Researcher: The target is molybdopterin-guanine dinucleotide biosynthesis protein B from Alphaproteobacteria: MKIFGITGWSGSGKTTLMVKLLEDLIKRGFKVSTIKHTHHSVDVDRPGKDSFEHRHAGAHEVMLTGAKRWALMRELRGSQEPDMQTLLDRMEFVDIVLVEGFKRYLHPKLEIFRPKIGKPMIAAKDKTIVAIATDEQALPQINLPVLDIDNVPMITEFVISHLGFNKRGSSDTT
The starting antibody Fv is: VH: QVQLQQSGAELMKPGASVKISCKATGYSYEYYLIEWVKQRPGHGLEWIGEIIFGFGRTHYNEKFKGKATFTADKSSNTAYMQLSSLTSEDSAVYYCARTDSTPDKGIKYWGQGTSVTVSS VL: DIKMTQSPSSMYASLGERVTITCKASQDIDDYLNWFQQKPGKSPKTLIYRASNLADGVPSRFSGSGSGQDYSLTISSLEYEDMGIYYCLQYDAYTYTFGSGTKLEIK

Here is the predicted structure of the unmutated complex.
Amino acid sequence: MKIFGITGWSGSGKTTLMVKLLEDLIKRGFKVSTIKHTHHSVDVDRPGKDSFEHRHAGAHEVMLTGAKRWALMRELRGSQEPDMQTLLDRMEFVDIVLVEGFKRYLHPKLEIFRPKIGKPMIAAKDKTIVAIATDEQALPQINLPVLDIDNVPMITEFVISHLGFNKRGSSDTT
Amino acid sequence: QVQLQQSGAELMKPGASVKISCKATGYSYEYYLIEWVKQRPGHGLEWIGEIIFGFGRTHYNEKFKGKATFTADKSSNTAYMQLSSLTSEDSAVYYCARTDSTPDKGIKYWGQGTSVTVSS
Amino acid sequence: DIKMTQSPSSMYASLGERVTITCKASQDIDDYLNWFQQKPGKSPKTLIYRASNLADGVPSRFSGSGSGQDYSLTISSLEYEDMGIYYCLQYDAYTYTFGSGTKLEIK
């Protein structure tokens, strides 16, 4: 399966583009999964829920399962965060995994750049940025592809082509 | 265990081109950096550039732009460096080297080196 | 490009002696510094990453220190097998740069 990242400064619209890209890839017949890495403390359940109570009682993992979906939660309790390959190995095979976060990993990434945020372009120091999606009409002295942030189909075509899927030919008839 | 196996020694004439291979064996992660390093006799180590194995993005030291060209073949887990328009100053041992899964640890693994000799 | 000034260029030391080798960067490299050892006729071997972290399988007598522009490699008690050439590398910038090397010889 292929890995592609979305990156950018806080407030750049990473999650919005991630959702739109995911929807467009699925429309085109790709099976797509996602990974989101965050350095913020997050809880995926709430006090009073059985899973929360199990976690706070000391469970190493909690498996919550039902007819429509399931989830596995592992409490790290100060142990090392899993690396991306460890997380990928626990995921079912799909065509594409879209990654938000894991900025230090070497998978190819699209940077969302909005000059109004006032932060430097990540591509200036991150060699894994393969294209820029922006709300500006032109970016001076950029030697990377520059894509319109609002043209999701073009961004999708870039990602598909970069990952090598356009070499499958034209066998898609549905 | 990751190992980097380089191609054998090369005796070359001035003006020719040479292509050095670097094959990774053992466990191979999908994306990692391959670094290329030059060492002339009696000189230190000099960074030539790198390729991100996995999608082929390259970065060159300005001194080696036009001299070195990097390519990679995913199916054989092999990276290549081509040196063009060889001169006596290109006579050196050339190393390939590799990062771990992230660049934070820099260079972790080294190939055995490939000796290139350019005779006059 | 970031210039790496390594000192000394060569040195002699006795077995059991504490040895220190330094690298100075022309700008802040945020601890993105490797140390390597190269024995005669061999490939370099990674000793230290991120300025102070010991690579796997490297003896604990090796340590790295420093920050910003100034970095050091220390061998707490020199052993015969430590003879060779030591290099630093900055990997903060797009263009990586090595120090010029330190040849360590044992009396």
């Amino acid at each position: 399966m292929k890995i592609f990242g979305i990156t950018g400064w806080s407030g750049s619209g990473k999650t919005t583009l991630m959702v739109k890209l995911l929807e467009d890839l699925i429309k085109r017949g790709f099976k797509v999964s996602t990974i989101k890495h965050t350095h913020h403390s997050v809880d995926v359940d709430r006090p009073g829920k059985d899973s929360f109570e199990h976690r706070h009682a000391g469970a190493h993992e909690v498996m919550l399962t039902g007819a429509k979906r399931w989830a596995l939660m592992r409490e790290l309790r100060g142990s090392q965060e899993p690396d991306m390959q460890t997380l990928l190995d626990r995921m079912e095979f799909v065509d594409i995994v879209l990654v938000e976060g894991f900025k230090r990993y070497l998978h190819p990434k699209l940077e969302i750049f909005r000059p109004k945020i006032g932060k430097p372009m990540i591509a200036a120091k991150d060699k894994t940025i393969v294209a820029i999606a922006t709300d500006e009409q032109a970016l001076p002295q950029i030697n990377l592809p520059v894509l319109d942030i609002d043209n999701v189909p073009m961004i999708t075509e870039f990602v598909i082509s970069h990952l090598g899927f356009n070499k499958r030919g034209s066998s898609d008839t549905t | 265990q990751v190992q980097l196996q380089q191609s054998g020694a090369e005796l070359m004439k001035p003006g020719a081109s040479v292509k050095i291979s670097c094959k990774a064996t053992g466990y191979s992660y999908e994306y990692y950096l391959i670094e290329w390093v030059k060492q002339r006799p009696g000189h230190g180590l000099e960074w030539i550039g790198e390729i991100i194995f996995g999608f082929g993005r390259t970065h060159y030291n300005e001194k080696f732009k036009g001299k070195a060209t990097f390519t990679a073949d995913k199916s054989s887990n092999t990276a290549y460096m081509q040196l063009s328009s060889l001169t006596s100053e290109d006579s050196a041992v050339y190393y390939c080297a590799r990062t771990d899964s992230t660049p934070d640890k820099g260079i972790k693994y080294w190939g055995q080196g490939t000796s290139v000799t350019v005779s006059s | 490009d970031i210039k790496m000034t390594q000192s000394p260029s060569s040195m002699y030391a006795s077995l059991g002696e504490r040895v220190t080798i330094t690298c100075k960067a022309s700008q802040d490299i945020d601890d993105y510094l490797n140390w390597f050892q190269q024995k005669p006729g061999k490939s370099p071997k990674t000793l230290i990453y991120r300025a102070s972290n010991l690579a796997d399988g490297v003896p604990s007598r090796f340590s790295g220190s420093g920050s910003g522009q100034d970095y050091s490699l220390t061998i707490s008690s020199l052993e015969y097998e430590d003879m060779g050439i030591y290099y630093c590398l900055q990997y903060d910038a797009y263009t990586y740069t090595f120090g010029s090397g330190t040849k360590l010889e044992i009396k």
Numbering is sequential along each chain. How does it sit?

Modeller: Mostly across two target loops, around R104 to P108 and A123 to V130. Heavy-chain CDR-H1 and CDR-H3 cover the first, light-chain CDR-L3 meets the second, and CDR-H2 spans both. Heavy-chain E50 and D104 form salt bridges with target K127 and R104, respectively. All structures and outcomes here are computed, not measured.

Researcher: Before I order heavy-chain E30I and P103Q, do they hurt binding?

Modeller: No, they are predicted to help, and this candidate becomes the reference. In CDR-H3, proline only rested against target L106. Glutamine keeps that contact, hydrogen-bonds to D126 and pairs backbone to backbone with R104. Position 30 in CDR-H1 stays peripheral, and light-chain Y32 loses its bond to target R104. Glutamine's polar contacts plausibly help, though neither edit is isolated.

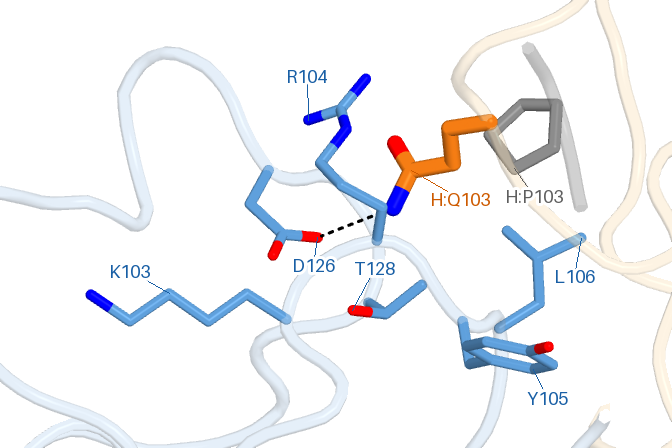
Heavy-chain P103Q near target R104, L106 and D126, with the old side chain gray, the new one orange and target residues blue. Each close-up shows one of several predicted models, with close polar atoms joined by dashes; the text counts only contacts that most of the models share.

Researcher: Are heavy-chain F55Y and K105S predicted to make a better binder?

Modeller: Yes, predicted better, and both join the reference. In CDR-H2, phenylalanine lay against target P108, T128 and V130. Tyrosine lies against H107 and P108 and hydrogen-bonds to the L106 backbone, so its hydroxyl may anchor the ring. Heavy-chain 105 makes no lasting contact either way, while light-chain D92 now meets target K125.

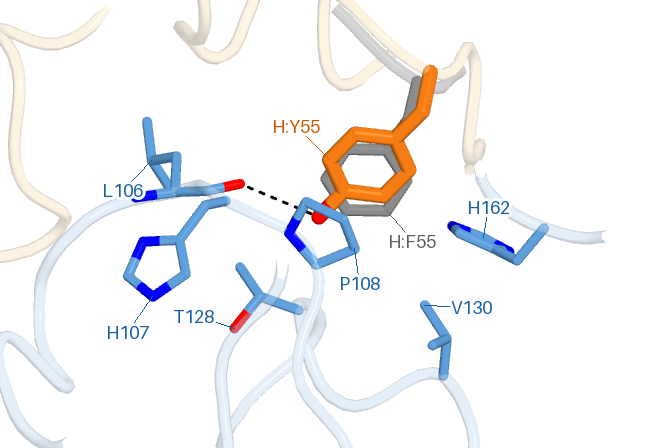
Heavy-chain F55Y near target L106, H107 and P108.

Researcher: Do heavy-chain T102G and light-chain Y94S give the target a stronger partner?

Modeller: No, a far weaker one by prediction. Threonine sat against target R104 and Y105, which glycine only grazes. In CDR-L3, serine keeps tyrosine's backbone bond to K127 but gives up its other contacts from A123 to K127. Heavy-chain Q103 also loses target D126. Either edit could be responsible.

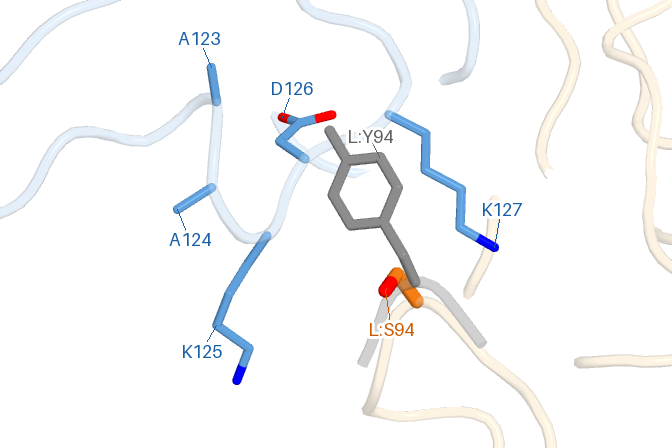
Light-chain Y94S beside target A123 to K127.

Researcher: Do heavy-chain Y29W, I52L and S101G tend to improve or spoil binding?

Modeller: They tend to spoil predicted binding. Tryptophan trades target Y105 for I3 and L88, leucine settles against T128, and glycine swaps contact with Y105 for a backbone bond to L106. However, heavy-chain T102 and Q103 stop packing against target R104, and light-chain D92 leaves K125. Those losses may outweigh the gains.

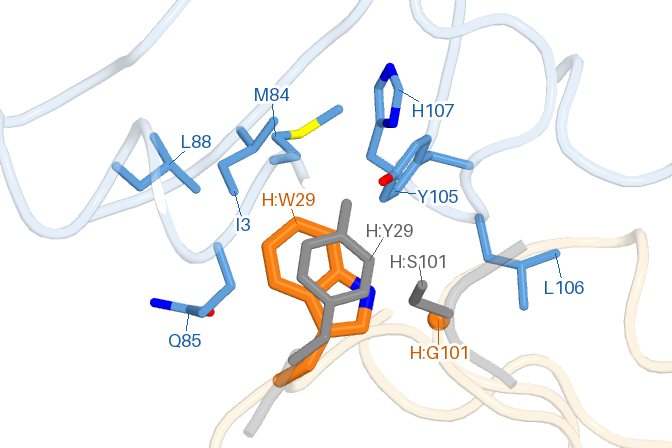
Heavy-chain Y29W and S101G near target I3, Q85, Y105 and L106.

Researcher: Would ordering heavy-chain T102Y with light-chain Y94H cost me binding?

Modeller: Yes, predicted binding suffers. The new tyrosine meets target R104 and Y105, as threonine did. Histidine still touches K127 and bonds to the A124 backbone, but loses the bonds to A123, D126 and K127. The contacts cannot settle which edit matters.

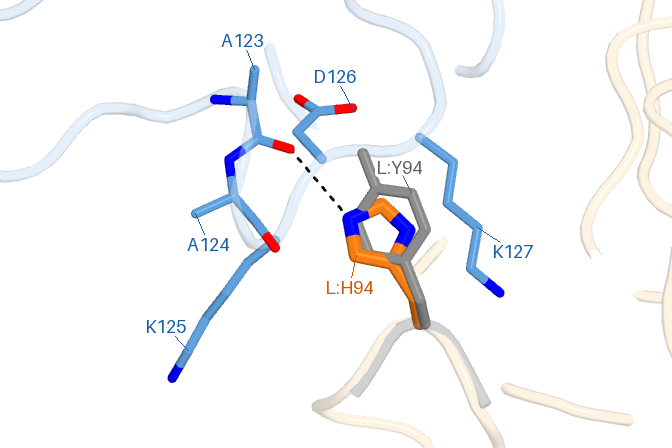
Light-chain Y94H beside target A123 to K127.

Researcher: Is the candidate with heavy-chain I30T and T102A plus light-chain D92Q the better binder?

Modeller: No, predicted far worse. Position 30 stays marginal, but alanine loses target R104, and neutral glutamine cannot keep aspartate's salt bridge to K125. Heavy-chain Q103 also loses target D126. Weaker contact with both loops is a likely explanation.

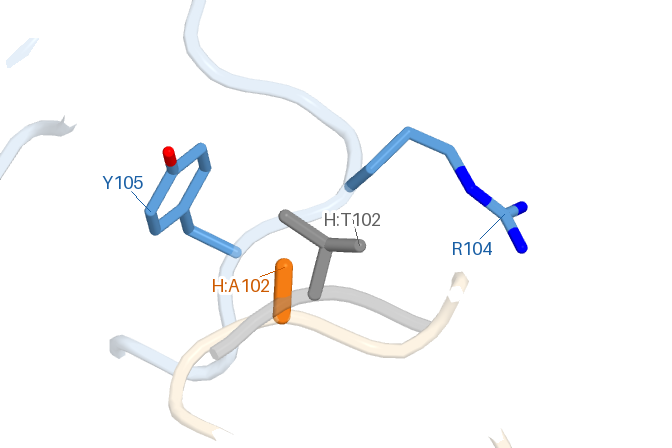
Heavy-chain T102A beside target R104 and Y105.

Researcher: Do heavy-chain S101I and Q103E make a stronger partner than the reference?

Modeller: No, the prediction is a much weaker one. Isoleucine keeps target Y105 and adds D83. Glutamate gains a salt bridge to R104 but loses glutamine's contacts with L106 and D126. An acid is a poor partner for D126, which may offset the attraction to arginine.

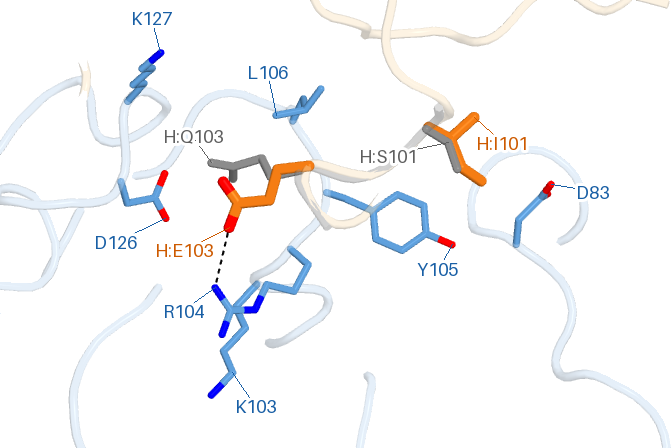
Heavy-chain Q103E and S101I near target D83, R104, Y105 and D126.

Researcher: Which way do heavy-chain Y29F and Y55R move binding?

Modeller: They are predicted to spoil it badly. Phenylalanine preserves tyrosine's contacts with target M84, Q85 and Y105. Arginine keeps only P108, losing H107 and the bond to L106, and nearby heavy-chain R57 loses its bond to target I129. That suggests position 55 is the trouble.

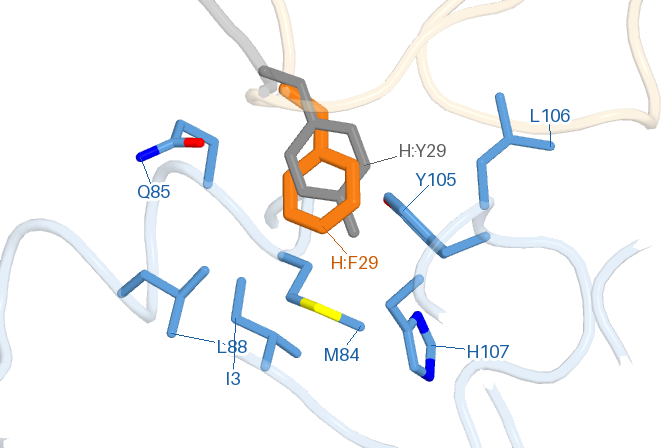
Heavy-chain Y29F near target M84, Q85 and Y105.

Researcher: Before I order heavy-chain Y55G and D100I, do they hurt?

Modeller: Yes, predicted binding suffers greatly. Glycine removes the ring that lay on target H107 and P108, while the replaced aspartate only brushed L106. The modelled placement is too uncertain to describe new contacts.

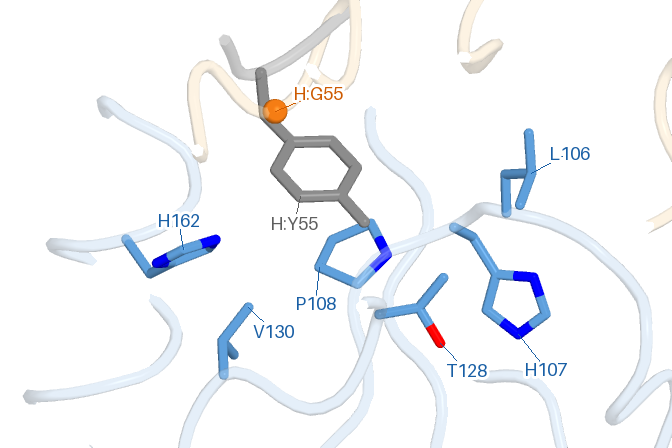
Heavy-chain Y55G near target L106, H107 and P108.

Researcher: Do heavy-chain Y31F and R57K with light-chain Y94I make the better binder?

Modeller: Yes, predicted better, and this becomes the reference. Phenylalanine keeps target I3, L106, H107 and P108, so the hydroxyl seems dispensable on this largely nonpolar patch. Lysine stays against V130 and bonds to the backbone of K127 instead of I129. Isoleucine retains only K125, so losing tyrosine's bonds need not explain the earlier results at light-chain 94. Heavy-chain L33 gains target K127 and light-chain Y32 bonds to R104 again, but no single edit can take the credit.

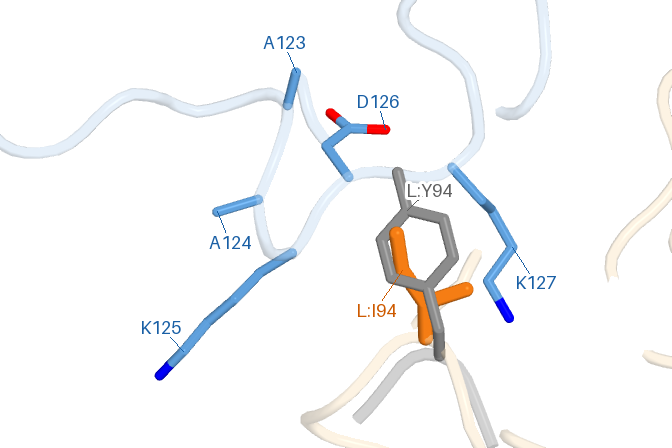
Light-chain Y94I beside target A123 to K127.

Researcher: Do heavy-chain Y55M and light-chain Y96W give a stronger partner?

Modeller: No, a far weaker one is expected. Methionine keeps only target P108, whereas tyrosine in this reference also reaches H107, V130 and H162 and bonds to L106. Tryptophan loses the other tyrosine's hydrogen bond to K127 and scarcely meets it. Both missing hydroxyls may matter.

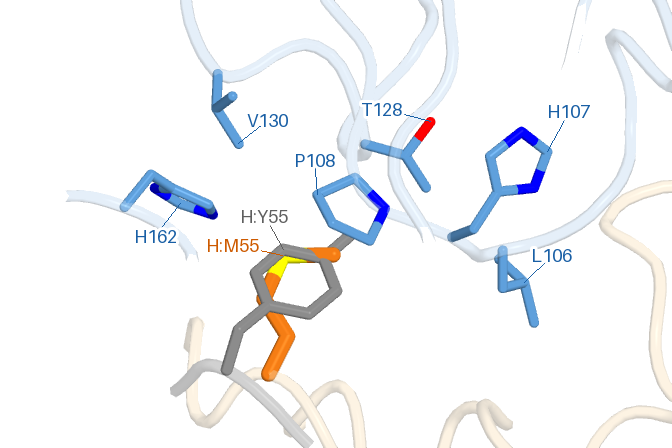
Heavy-chain Y55M near target L106, P108, V130 and H162.

Researcher: Do heavy-chain Y55S and K57R improve binding or spoil it?

Modeller: They spoil predicted binding severely. Arginine reproduces lysine's contacts with target K127 and V130, but serine holds none of tyrosine's, and heavy-chain I52 loses target T128. A hydroxyl without the ring's reach appears insufficient.

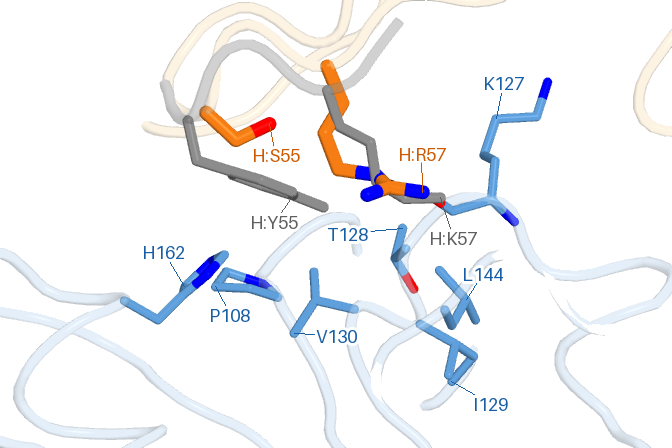
Heavy-chain K57R and Y55S near target P108, K127 and V130.

Researcher: If I order heavy-chain F31Y, T102S and Q103P, does binding suffer?

Modeller: Yes, the prediction is worse. Position 31 keeps its contacts, but serine drops away from target R104 and Y105. Proline lies against that loop without glutamine's hydrogen bonds to R104 and D126. The CDR-H3 edits seem the likelier cause.

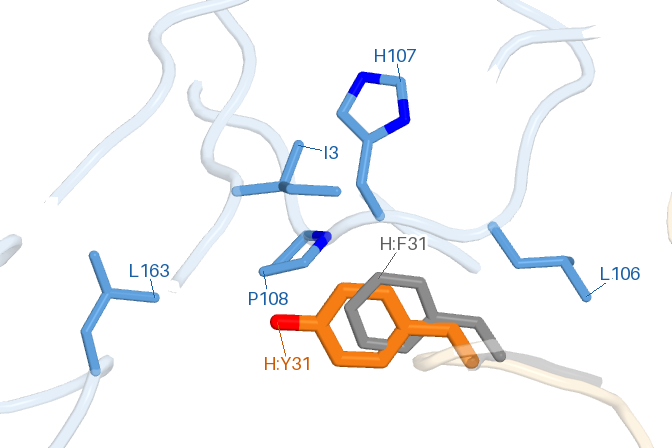
Heavy-chain F31Y near target I3, L106, H107 and P108.

Researcher: Is the candidate with heavy-chain T102H and D104G predicted to bind better?

Modeller: No, predicted worse. Histidine retains threonine's contacts with target R104 and Y105, but glycine forfeits the salt bridge to R104, and light-chain D92 slips off K125. Poorer charge pairing may explain it.

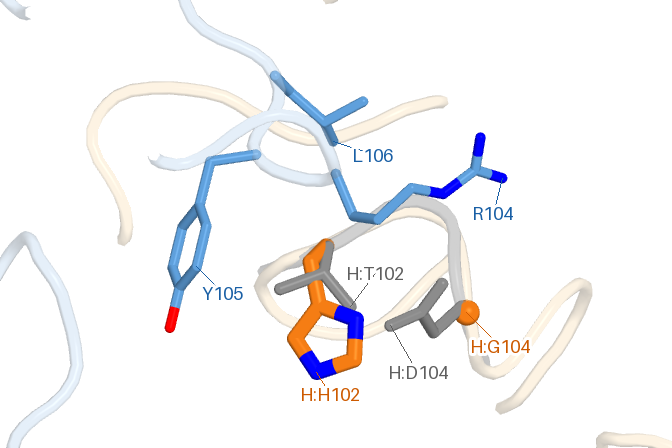
Heavy-chain T102H and D104G beside target R104, Y105 and L106.

Researcher: Do heavy-chain Y29L and Y55S offer a stronger partner?

Modeller: No, a much weaker one by prediction. Y29 bonded to target D83 and rested on Q85, and leucine keeps neither. Serine again makes no lasting contact. Both candidates containing it fare poorly, which casts suspicion on the lost ring at 55.

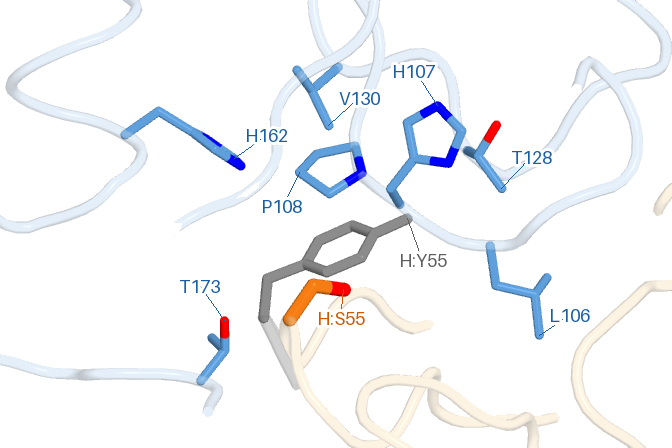
Heavy-chain Y55S near target L106, P108, V130 and H162.

Researcher: Which design is best overall?

Modeller: The one carrying heavy-chain E30I, Y31F, F55Y, R57K, P103Q and K105S with light-chain Y94I. It is predicted to bind far better than the start, with a confidently modelled interface: VH: QVQLQQSGAELMKPGASVKISCKATGYSYIFYLIEWVKQRPGHGLEWIGEIIFGYGKTHYNEKFKGKATFTADKSSNTAYMQLSSLTSEDSAVYYCARTDSTQDSGIKYWGQGTSVTVSS VL: DIKMTQSPSSMYASLGERVTITCKASQDIDDYLNWFQQKPGKSPKTLIYRASNLADGVPSRFSGSGSGQDYSLTISSLEYEDMGIYYCLQYDAITYTFGSGTKLEIK

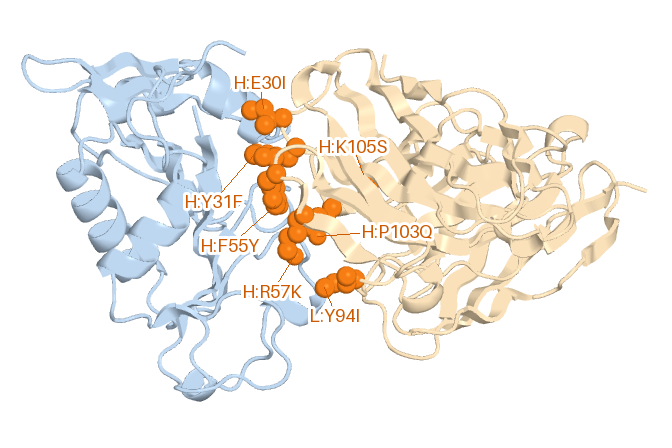
The final complex, with the target pale blue, the binder pale orange and side chains that differ from the start as orange spheres.

Researcher: What does this target want from a binder?

Modeller: The predictions favor aromatic rings around target L106 to P108: phenylalanine at heavy-chain 31, and tyrosine at 55, whose hydroxyl reaches the backbone. In CDR-H3, they favor threonine at 102 against target R104 and Y105, and glutamine at 103 bridging R104 and D126.

They also favor acids facing the basic residues: heavy-chain E50 and D104 for target K127 and R104, and light-chain D92 for K125. Light-chain Y32 and Y96 add hydrogen bonds to target R104 and K127, while light-chain 94 accepts isoleucine.

The predictions argue against nonaromatic residues at heavy-chain 55, replacing T102, glutamate or proline at 103, and removing those salt bridges. Every candidate combines edits, so each preference remains an inference.